# Mutating an antibody Fv against a VOC domain-containing protein

The target is a VOC domain-containing protein from Actinomycetota.

Target sequence: MFRIRHLTFDCGDPGALADFWCAALGYRRTELGDQHVAEAIPPEGVQAPALLFIKVPEPKTAKNRLHVDLAVADRDAVVQRMLDLGATKVGEYDEWGTQWVTLRDLEGNEVCVAQDPRFSEG

Starting Fv, with heavy (HC) and light (LC) chains each numbered sequentially: VH: EVQLVESGGGLVQPDGSLRLSCAVSGYTSLKIIPLNWIRQAPGKGLEWVASVYYNGRTNYNPSVKGRITISRDDSKNTFYLQMNSLRAEDTAVYYCARNELLDLVVPIAVWGQGTLVTVSS VL: DIQLTQSPSSLSASVGDRVTITCRASQSLSPSQTNRLNWYQQKPGKAPKLLIYAASSLQSGVPSRFSGSGSGTDFTLTISSLQPEDFATYYCQQRYLQRYTFGQGTKVEIK

The two are predicted to dock like this:
């Protein structure tokens, strides 16, 4: 038996990227952190991996070959909040019976956001 | 706790240039929160001018695009509005204003006191 | 783009009066767009101050006599019992496609 402990982001500014994801998803910063690392955990009662952000010198140069797909209670609210915080929109898609929006976070990481079918449409 | 202080306003001739500054002080939390410039012509309403995000991305009101540039200098915790080819309709009080994360939304919530730009011959 | 039209453009009222200001959007706002409908107060010579965010949420430190409501195209700001410090200009504001739009303002004056 196992679980995914962290989704880890290599990034230029761990604190800023952690703050973005916390503001976007309601994750909370932990006490782990300095200029080289930051951690965020999901809200109480939410079963999801923690997020870890590690400073690296390399910039992103190409599309991520692994990216996060979010199933959320209110897709449009989450997308708009990410945009309000400086994310950019890549596009809207409707494939395989699923509708989603692809964004890039503050460091250009692709993320897809879709309505979780277990929640009412918002 | 967060304070915004604008500077750089004044009298300028038509087709002139001016750079406004917004110094941010008093708080060290979410540095990713965007900063905006909003202006108000004498006796008129509020008009959004530009926004800048932590990652350097910018948005502009179409009415000013091409003449106005917003930027940030994180080392000085300062934001700028560079205005070129100024015209009489650019006469206004210019406010810098910061968003806040409130519940699940990000409204413009903290305003500076404004700086007056007067464009006259 | 979404345009916001306030009415009335100005009004005169007495201390203790109930005041209602309307803000009409040029097209119907979805629930997530309603969460970006805000109200500001501006006194002469001063910067605007946030009163209401997300159509109906009261900003910290704002007196409870202020309230906001509405959905779709029609939004209201209500002052239940006008006080001397409430004589000001009020603006609604919306964010759509990463652009901010303000209503033209409603000036509330002493009768």
């Amino acid at each position: 038996m196992f679980r995914i402990r962290h989704l880890t982001f290599d990034c230029g500014d761990p604190g800023a990227l952690a703050d973005f994801w916390c503001a976007a998803l309601g994750y909370r910063r932990t006490e782990l952190g300095d200029q080289h690392v930051a951690e965020a955990i999901p809200p109480e009662g939410v079963q999801a991996p923690a997020l870890l952000f590690i400073k690296v010198p390399e910039p992103k140069t190409a599309k991520n070959r692994l990216h996060v797909d979010l199933a959320v209670a209110d897709r449009d609210a989450v997308v708009q909040r990410m945009l309000d915080l400086g994310a950019t929109k890549v596009g809207e898609y409707d494939e395989w019976g699923t509708q989603w929006v692809t964004l890039r976070d503050l460091e250009g990481n692709e993320v897809c956001v879709a309505q979780d079918p277990r929640f009412s449409e918002g | 706790e967060v304070q915004l202080v604008e500077s750089g306003g004044g009298l300028v001739q038509p087709d002139g240039s001016l750079r406004l500054s917004c110094a941010v002080s008093g708080y060290t939390s979410l540095k990713i929160i965007p900063l905006n410039w909003i202006r108000q012509a004498p006796g008129k309403g509020l008009e959004w001018v530009a926004s800048v995000y932590y990652n350097g991305r910018t948005n502009y009101n179409p009415s000013v695009k091409g003449r106005i540039t917003i930027s940030r200098d994180d080392s000085k915790n300062t934001f700028y509005l560079q205005m070129n080819s100024l015209r009489a309709e650019d006469t206004a009080v210019y406010y810098c204003a910061r968003n806040e994360l409130l519940d699940l939304v990000v409204p413009i919530a903290v305003w500076g006191q404004g700086t007056l730009v007067t464009v006259s011959s | 783009d979404i345009q916001l039209t306030q009415s009335p453009s100005s009004l005169s009222a007495s201390v203790g009066d109930r005041v209602t200001i309307t803000c009409r959007a040029s097209q119907s706002l979805s629930p997530s767009q309603t969460n970006r409908l805000n109200w500001y107060q501006q006194k002469p010579g001063k910067a605007p101050k946030l009163l209401i965010y997300a159509a109906s949420s009261l900003q910290s430190g704002v007196p409870s006599r202020f309230s906001g409501s509405g959905s779709g195209t029609d939004f209201t700001l209500t002052i239940s019992s006008l006080q001397p410090e409430d004589f000001a200009t009020y603006y609604c504001q919306q964010r759509y496609l990463q652009r901010y739009t303000f209503g033209q303002g409603t000036k509330v004056e002493i009768k």

Nothing here is measured; all structures and outcomes are computed predictions.

## Trial 1. LC R36H + LC Q98A

What LC R36H + LC Q98A does is sharply reduce predicted binding relative to the starting Fv, which remains the working design. LC R36 lies against target Q80 and forms a salt bridge with target D84, while LC Q98 only grazes target L83 and A87. Histidine is shorter than arginine and mostly neutral, and alanine drops the glutamine amide. The variant has no reliable modelled placement, so neither change can be singled out.

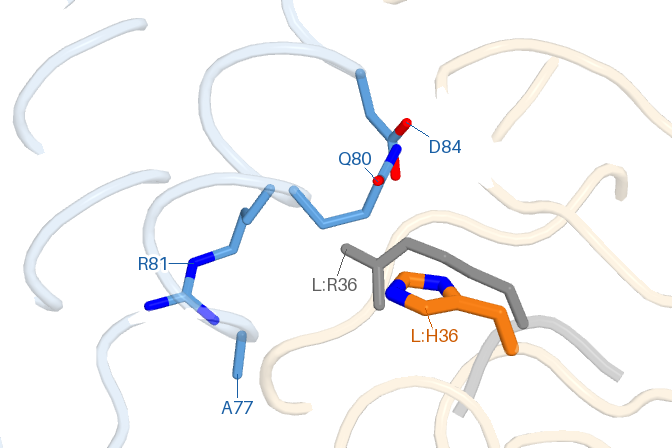
LC R36H beside target Q80 and D84, with the old side chain gray, the new one orange and target residues blue. The close-ups each come from a single predicted structure, whose polar contacts are dashed; the text counts only contacts that most of the models share.

## Trial 2. HC Y53E + LC R95V

Introducing HC Y53E + LC R95V is predicted to lower binding greatly, and the pair is dropped. HC Y53 rests on target L85 and G86, and LC R95 forms a salt bridge with target D84. No dependable complex emerges. Plausibly, replacing a ring with an acid while removing a positive charge suits this partly nonpolar, partly acidic patch poorly.

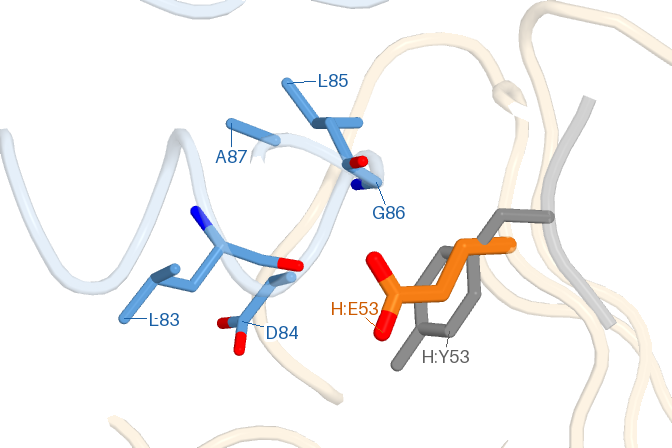
HC Y53E, overlaid on the working design's pose, near target D84, L85 and G86.

## Trial 3. HC I32T + HC Y54T

For HC I32T + HC Y54T, the computed binding verdict is strongly unfavorable, so the working design stands. HC I32 nestles among target A16, D19, F20 and L106, while HC Y54 hydrogen-bonds to target D13 and leans on target A16. The variant's position is uncertain. Threonine probably offers too little nonpolar surface at the first site, too little reach at the second, or both.

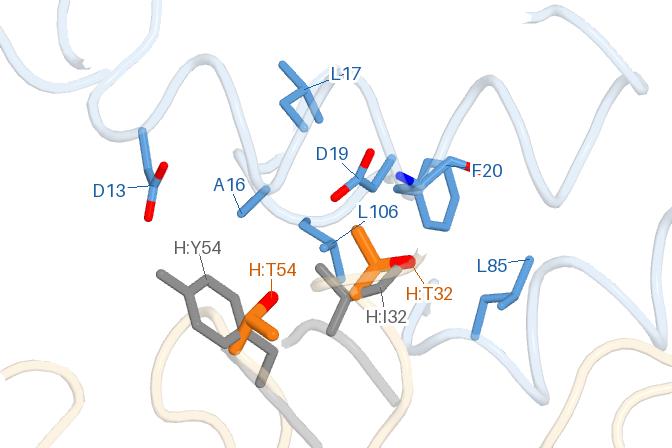
HC I32T + HC Y54T with target D13, A16, F20 and L106.

## Trial 4. HC P34D + HC Y54H + LC R36I

With HC P34D + HC Y54H + LC R36I, predicted binding goes down steeply, and nothing is kept. HC P34 sits in faint contact with target D84, where an aspartate could be repelled. The other mutations remove the hydroxyl that bonds to target D13 and a positive charge beside target D84. Without a trustworthy new pose, these remain candidate causes.

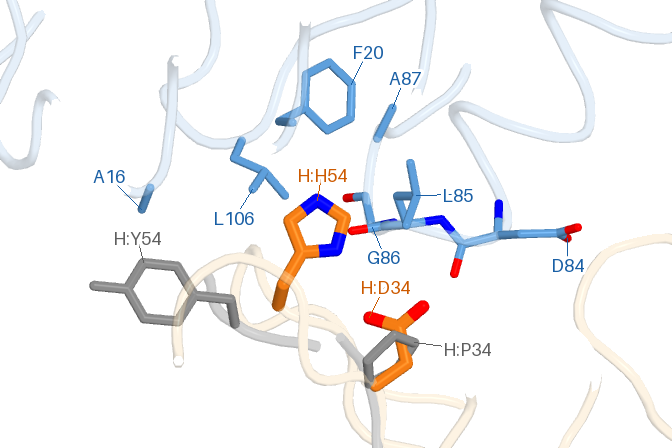
HC P34D + HC Y54H, superimposed on the working design's pose, near target A16, D84 and L106.

## Trial 5. HC I32P + HC R57K + LC R36K

The HC I32P + HC R57K + LC R36K variant's affinity is estimated to be far below that of the working design, which is retained. HC R57 hydrogen-bonds to the backbone of target G86 and A87 and touches target T88. The lysines preserve charge, whereas proline could distort the loop that holds HC I32 against target F20 and L106. No clear binding mode is available to check this inference.

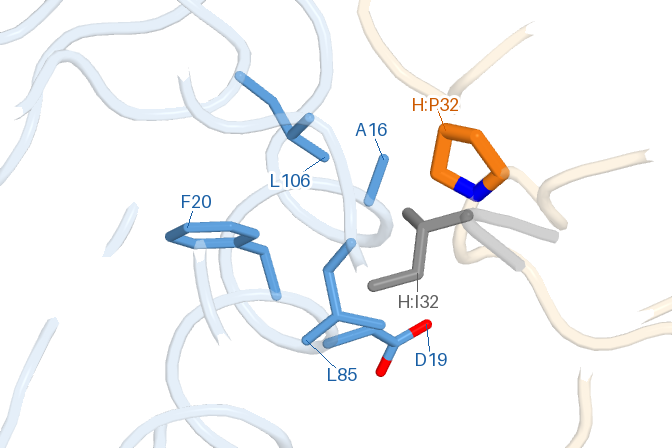
HC I32P, placed on the working design's pose, among target A16, D19, F20 and L106.

## Trial 6. HC Y53D + HC Y54H

The modelled effect of HC Y53D + HC Y54H is a large reduction in binding, and the variant is set aside. These adjacent tyrosines span from target L85 and G86 to target D13 and A16. Smaller side chains would likely cover less of that surface, and aspartate adds negative charge near target D84, although the new contacts cannot be assigned.

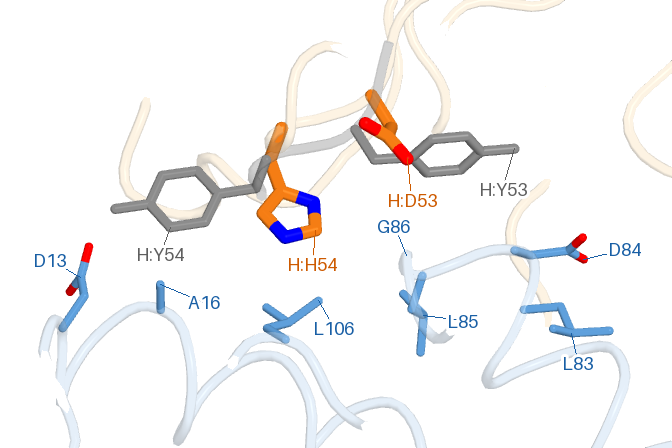
HC Y53D + HC Y54H with target D13, A16, L85 and G86.

## Trial 7. HC L30H + HC R57Y + LC R95N

Introducing HC L30H + HC R57Y + LC R95N is expected to lower binding severely, so none is adopted. The original side chains meet target D19, the target G86 to T88 stretch and target D84, respectively. The variant finds no convincing pose. As in trial 2, losing the charge at LC 95 accompanies a large drop, which suggests a role for it without isolating one.

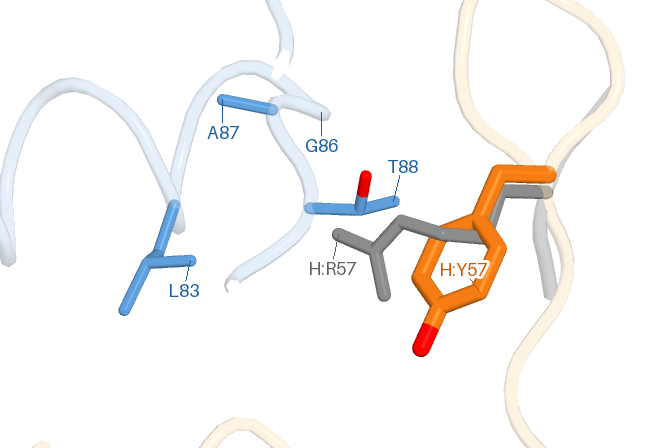
HC R57Y beside target G86, A87 and T88.

## Trial 8. HC N55I + LC S32Y

Looking at HC N55I + LC S32Y, the predicted binding verdict is very unfavorable, and the working design stays. HC N55 touches target L106, and LC S32 fits against target D76 and A77. A tyrosine ring may crowd the serine's site, or branched isoleucine may strain the heavy-chain loop. The modelled complex is too uncertain to decide.

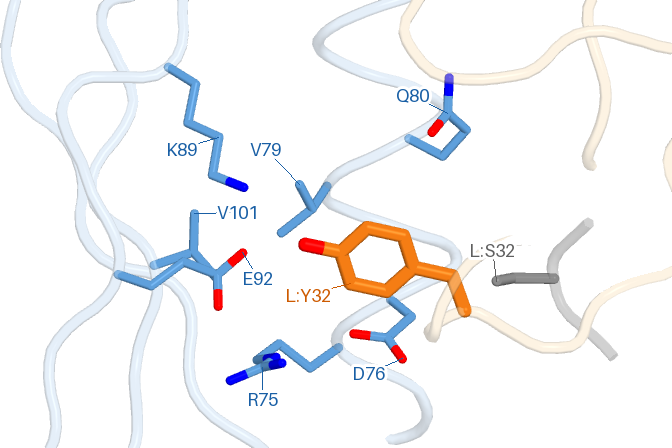
LC S32Y, overlaid on the working design's pose, near target R75, D76 and Q80.

## Trial 9. HC Y53Q + LC S32A

With HC Y53Q + LC S32A, computed binding falls a long way, and both are discarded. Glutamine removes the ring lying on target L85 and G86, and alanine removes a hydroxyl near target D76. No reliable pose results. Since glutamine is neutral, the repeated losses involving HC Y53 may reflect missing aromatic packing rather than added charge alone.

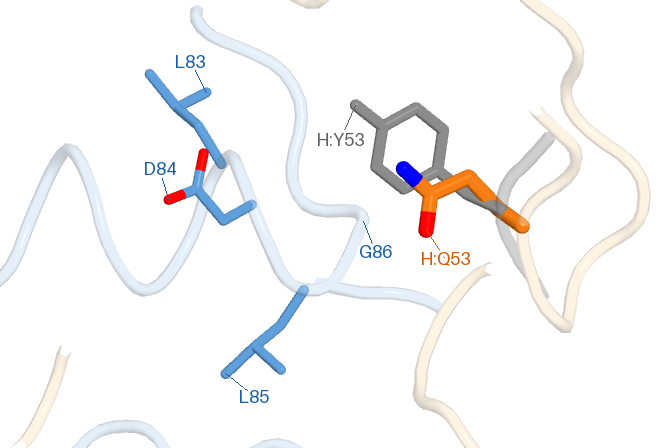
HC Y53Q next to target D84, L85 and G86.

## Trial 10. HC L101V + LC R36L

The HC L101V + LC R36L variant's affinity is estimated to be close to that of the working design, which is left unchanged. HC L101 packs against target A23, whereas the shorter valine only brushes target A23 and L85. Leucine at LC 36 keeps the contact with target Q80 but gives up the salt bridge to target D84.

That bridge therefore appears dispensable here. The losses in trials 1, 4 and 5 may instead stem from the accompanying mutations or from how those particular replacements fit.

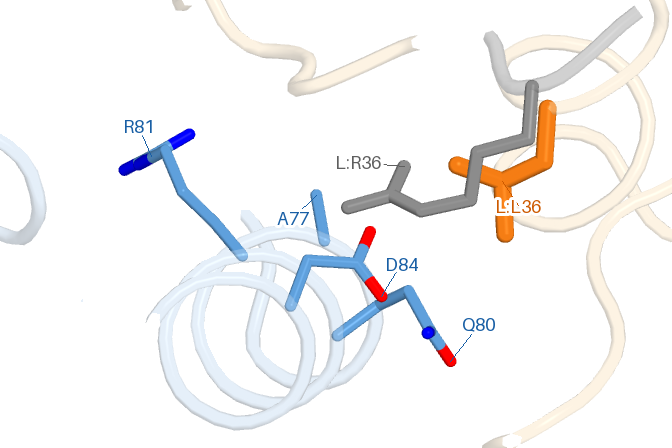
LC R36L beside target Q80 and D84.

## Trial 11. HC L104F + LC R95K

What HC L104F + LC R95K does is boost predicted binding, and this variant becomes the working design. Like leucine, HC F104 lies against target R81 and hydrogen-bonds to it through the binder's backbone. LC K95 keeps the salt bridge to target D84 but loses the arginine's packing there.

The contacts do not explain the gain. A flat ring may cover the target's arginine better while lysine supplies sufficient charge, but neither mutation is tested alone.

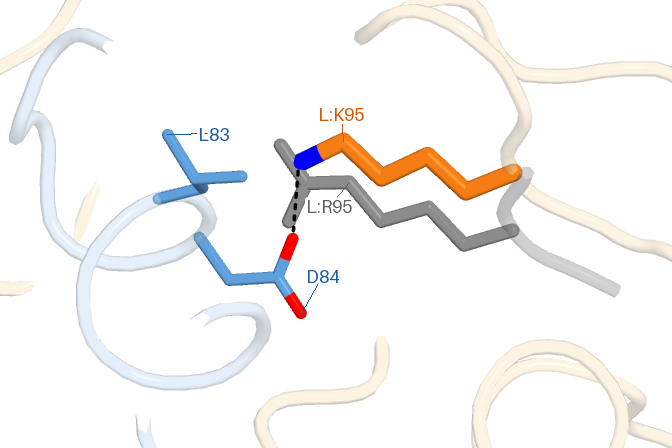
LC R95K with target L83 and D84.

## Trial 12. HC R57Q + HC P107V

Introducing HC R57Q + HC P107V is predicted to raise binding, and both are carried forward. Glutamine preserves the hydrogen bond to the backbone of target G86 while losing contact with target T88. A neutral amide can bond to backbone, so charge seems unnecessary here.

Neither proline nor valine at HC 107 touches the target consistently. No new contact accounts for the improvement, though altered loop shape or flexibility might.

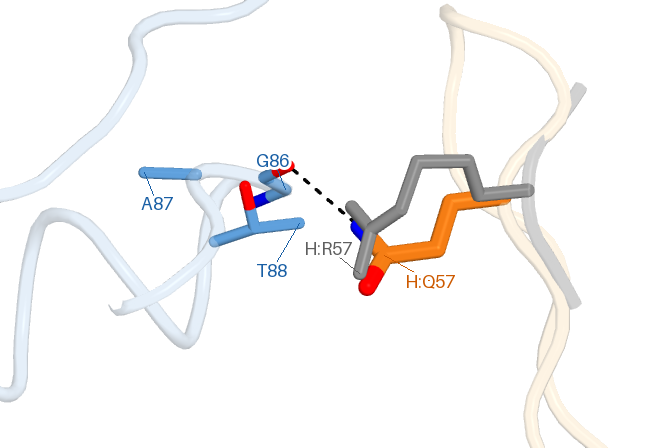
HC R57Q beside target G86, A87 and T88.

## Trial 13. LC S32E + LC T34I

For LC S32E + LC T34I, the modelled binding verdict is strongly unfavorable, and the pair is not kept. LC S32 rests on target D76, while LC T34 makes no lasting contact. The variant cannot be placed with confidence. An uncompensated glutamate near target D74 and D76 could be costly, or isoleucine could disturb the loop.

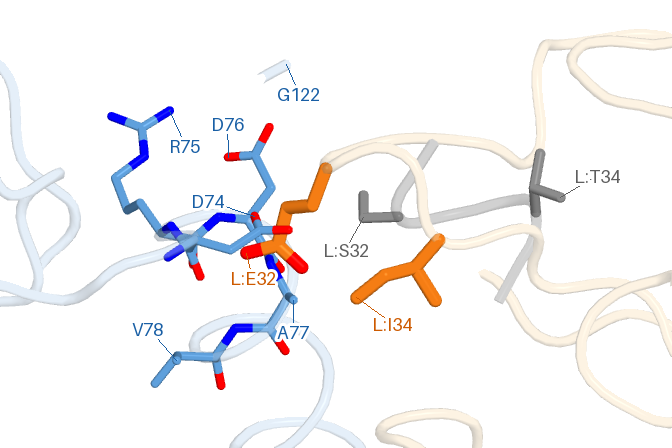
LC S32E + LC T34I, superimposed on the working design's pose, near target D74, D76 and A77.

## Trial 14. HC S29T + HC L30I + HC Y54D

With HC S29T + HC L30I + HC Y54D, predicted binding goes down sharply, so the working design stands. Beforehand, HC S29 skims target D19 and HC L30 packs against it; neither replacement holds a steady contact. HC 54 leaves target D13 and A16 for a salt bridge with target R81, as the Fv adopts a different pose.

Repulsion between the new aspartate and target D13 may encourage that move. A new salt bridge is no sign of progress when the original contacts are lost.

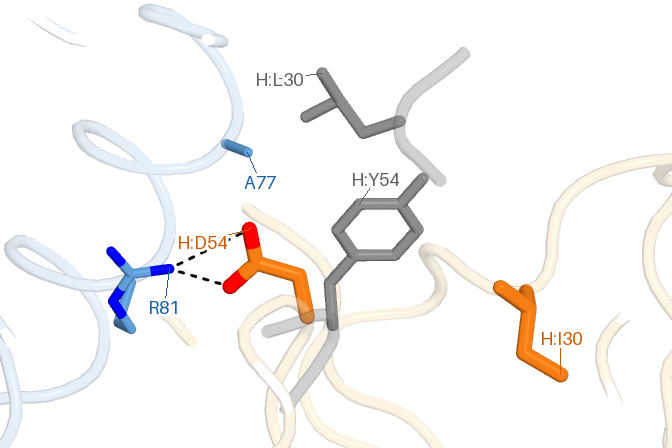
HC L30I + HC Y54D near target A77 and R81, with the old binder laid onto the new pose.

## Trial 15. HC I33F + LC S32E + LC N35R

The HC I33F + LC S32E + LC N35R variant's affinity is estimated to be higher than that of the working design, which it replaces. Phenylalanine at HC 33 turns a glancing contact with target L85 into nonpolar packing. LC R35 forms a salt bridge with target D74, where asparagine had no steady partner. LC E32 extends the serine's contact with target D76 to target A77 and Q80, despite sitting near the like charge of target D74. Elsewhere, LC Q98 stops packing against target L83.

LC S32E also appears in trial 13, so the accompanying mutations matter. The new arginine may offset its charge, but the gain belongs to the combination.

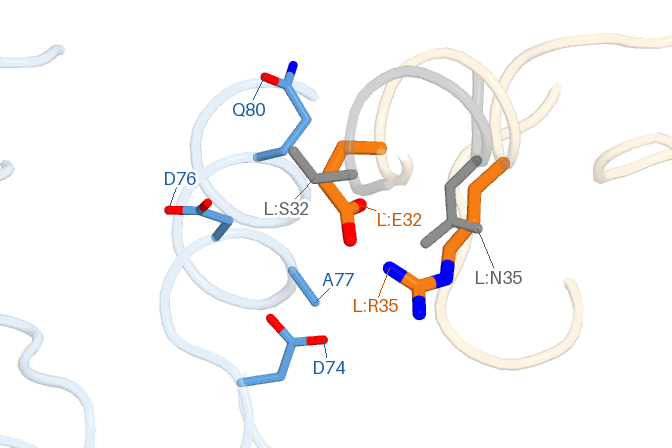
LC S32E + LC N35R with target D74, D76, A77 and Q80.

## Trial 16. HC Y53K + HC F104Q

What HC Y53K + HC F104Q does is greatly reduce computed binding, and neither is adopted. HC K53 still meets target D84 and G86 and adds a hydrogen bond to the backbone of target L83, but loses target L85. HC Q104 keeps the interactions with target R81 but lacks the ring's contact with target G26.

Elsewhere, HC N55 gains packing against target G86, while LC Q98 loses hydrogen bonds to target Q80 and the target L83 backbone. The new contacts apparently cannot repay the loss of these bonds and the aromatic surfaces.

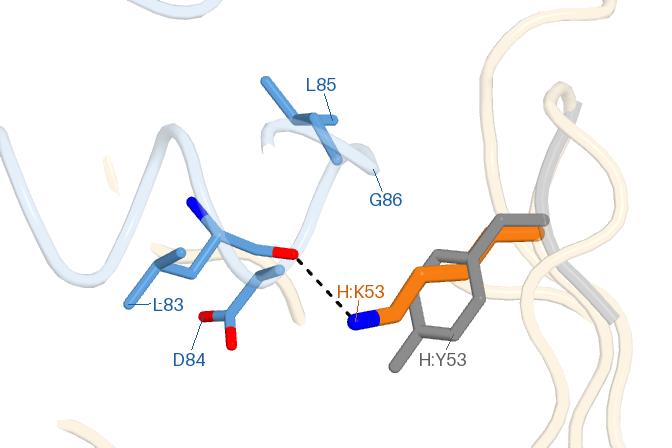
HC Y53K beside target L83, D84, L85 and G86.

## Trial 17. HC I32A + HC Y53G + HC F104Q

Introducing HC I32A + HC Y53G + HC F104Q is expected to lower binding drastically, leaving the working design in place. The mutations strip nonpolar bulk from contacts with target F20 and L106, target L85, and target G26 and R81, respectively. No credible pose remains, probably because packing is weakened across much of the interface.

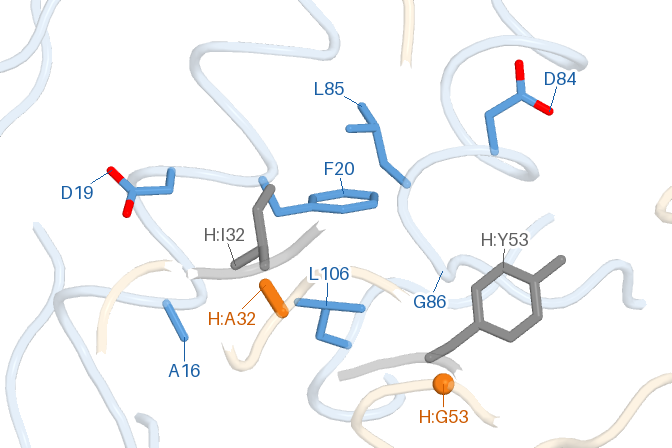
HC I32A + HC Y53G with target A16, F20, L85 and L106.

## The resulting design

The best design is that of trial 15, with predicted binding far better than the start. It carries HC I33F + HC R57Q + HC L104F + HC P107V + LC S32E + LC N35R + LC R95K.

Final sequence: VH: EVQLVESGGGLVQPDGSLRLSCAVSGYTSLKIFPLNWIRQAPGKGLEWVASVYYNGQTNYNPSVKGRITISRDDSKNTFYLQMNSLRAEDTAVYYCARNELLDFVVVIAVWGQGTLVTVSS VL: DIQLTQSPSSLSASVGDRVTITCRASQSLSPEQTRRLNWYQQKPGKAPKLLIYAASSLQSGVPSRFSGSGSGTDFTLTISSLQPEDFATYYCQQKYLQRYTFGQGTKVEIK

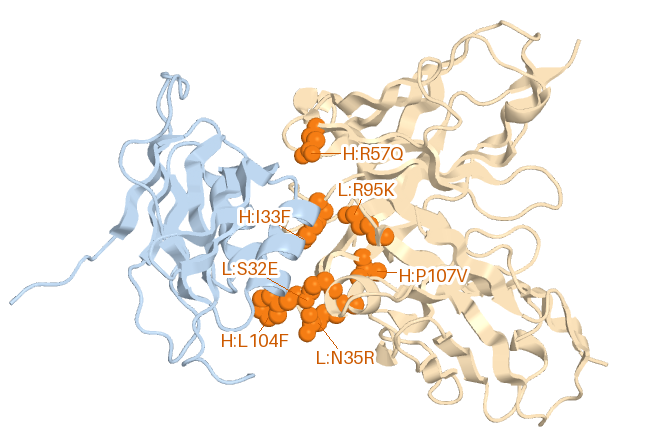
The whole final complex, with the target pale blue, the binder pale orange and side chains that differ from the start as orange spheres.

## What this target wants from a binder

On the heavy chain, the predictions favor substantial nonpolar and aromatic side chains: HC I32 against target A16, F20 and L106, HC F33 and Y53 over target L85, and HC F104 against target G26 and R81. Polar groups complete this surface, with HC K31 and Y54 engaging target D13, and the neutral amides HC N55 and Q57 bonding to the target G86 backbone.

On the light chain, they favor positive partners for acidic residues: LC R35 for target D74 and a basic side chain at LC 95 for target D84. The additional bridge from LC R36 appears less important, since a variant with leucine there holds its predicted binding.

The predictions disfavor variants that shrink HC I32, replace the tyrosines at HC 53 or 54, neutralize LC 95, or put an acid near the target's aspartates without a compensating charge. Because every trial combines mutations, these preferences are inferences from recurring patterns and modelled contacts.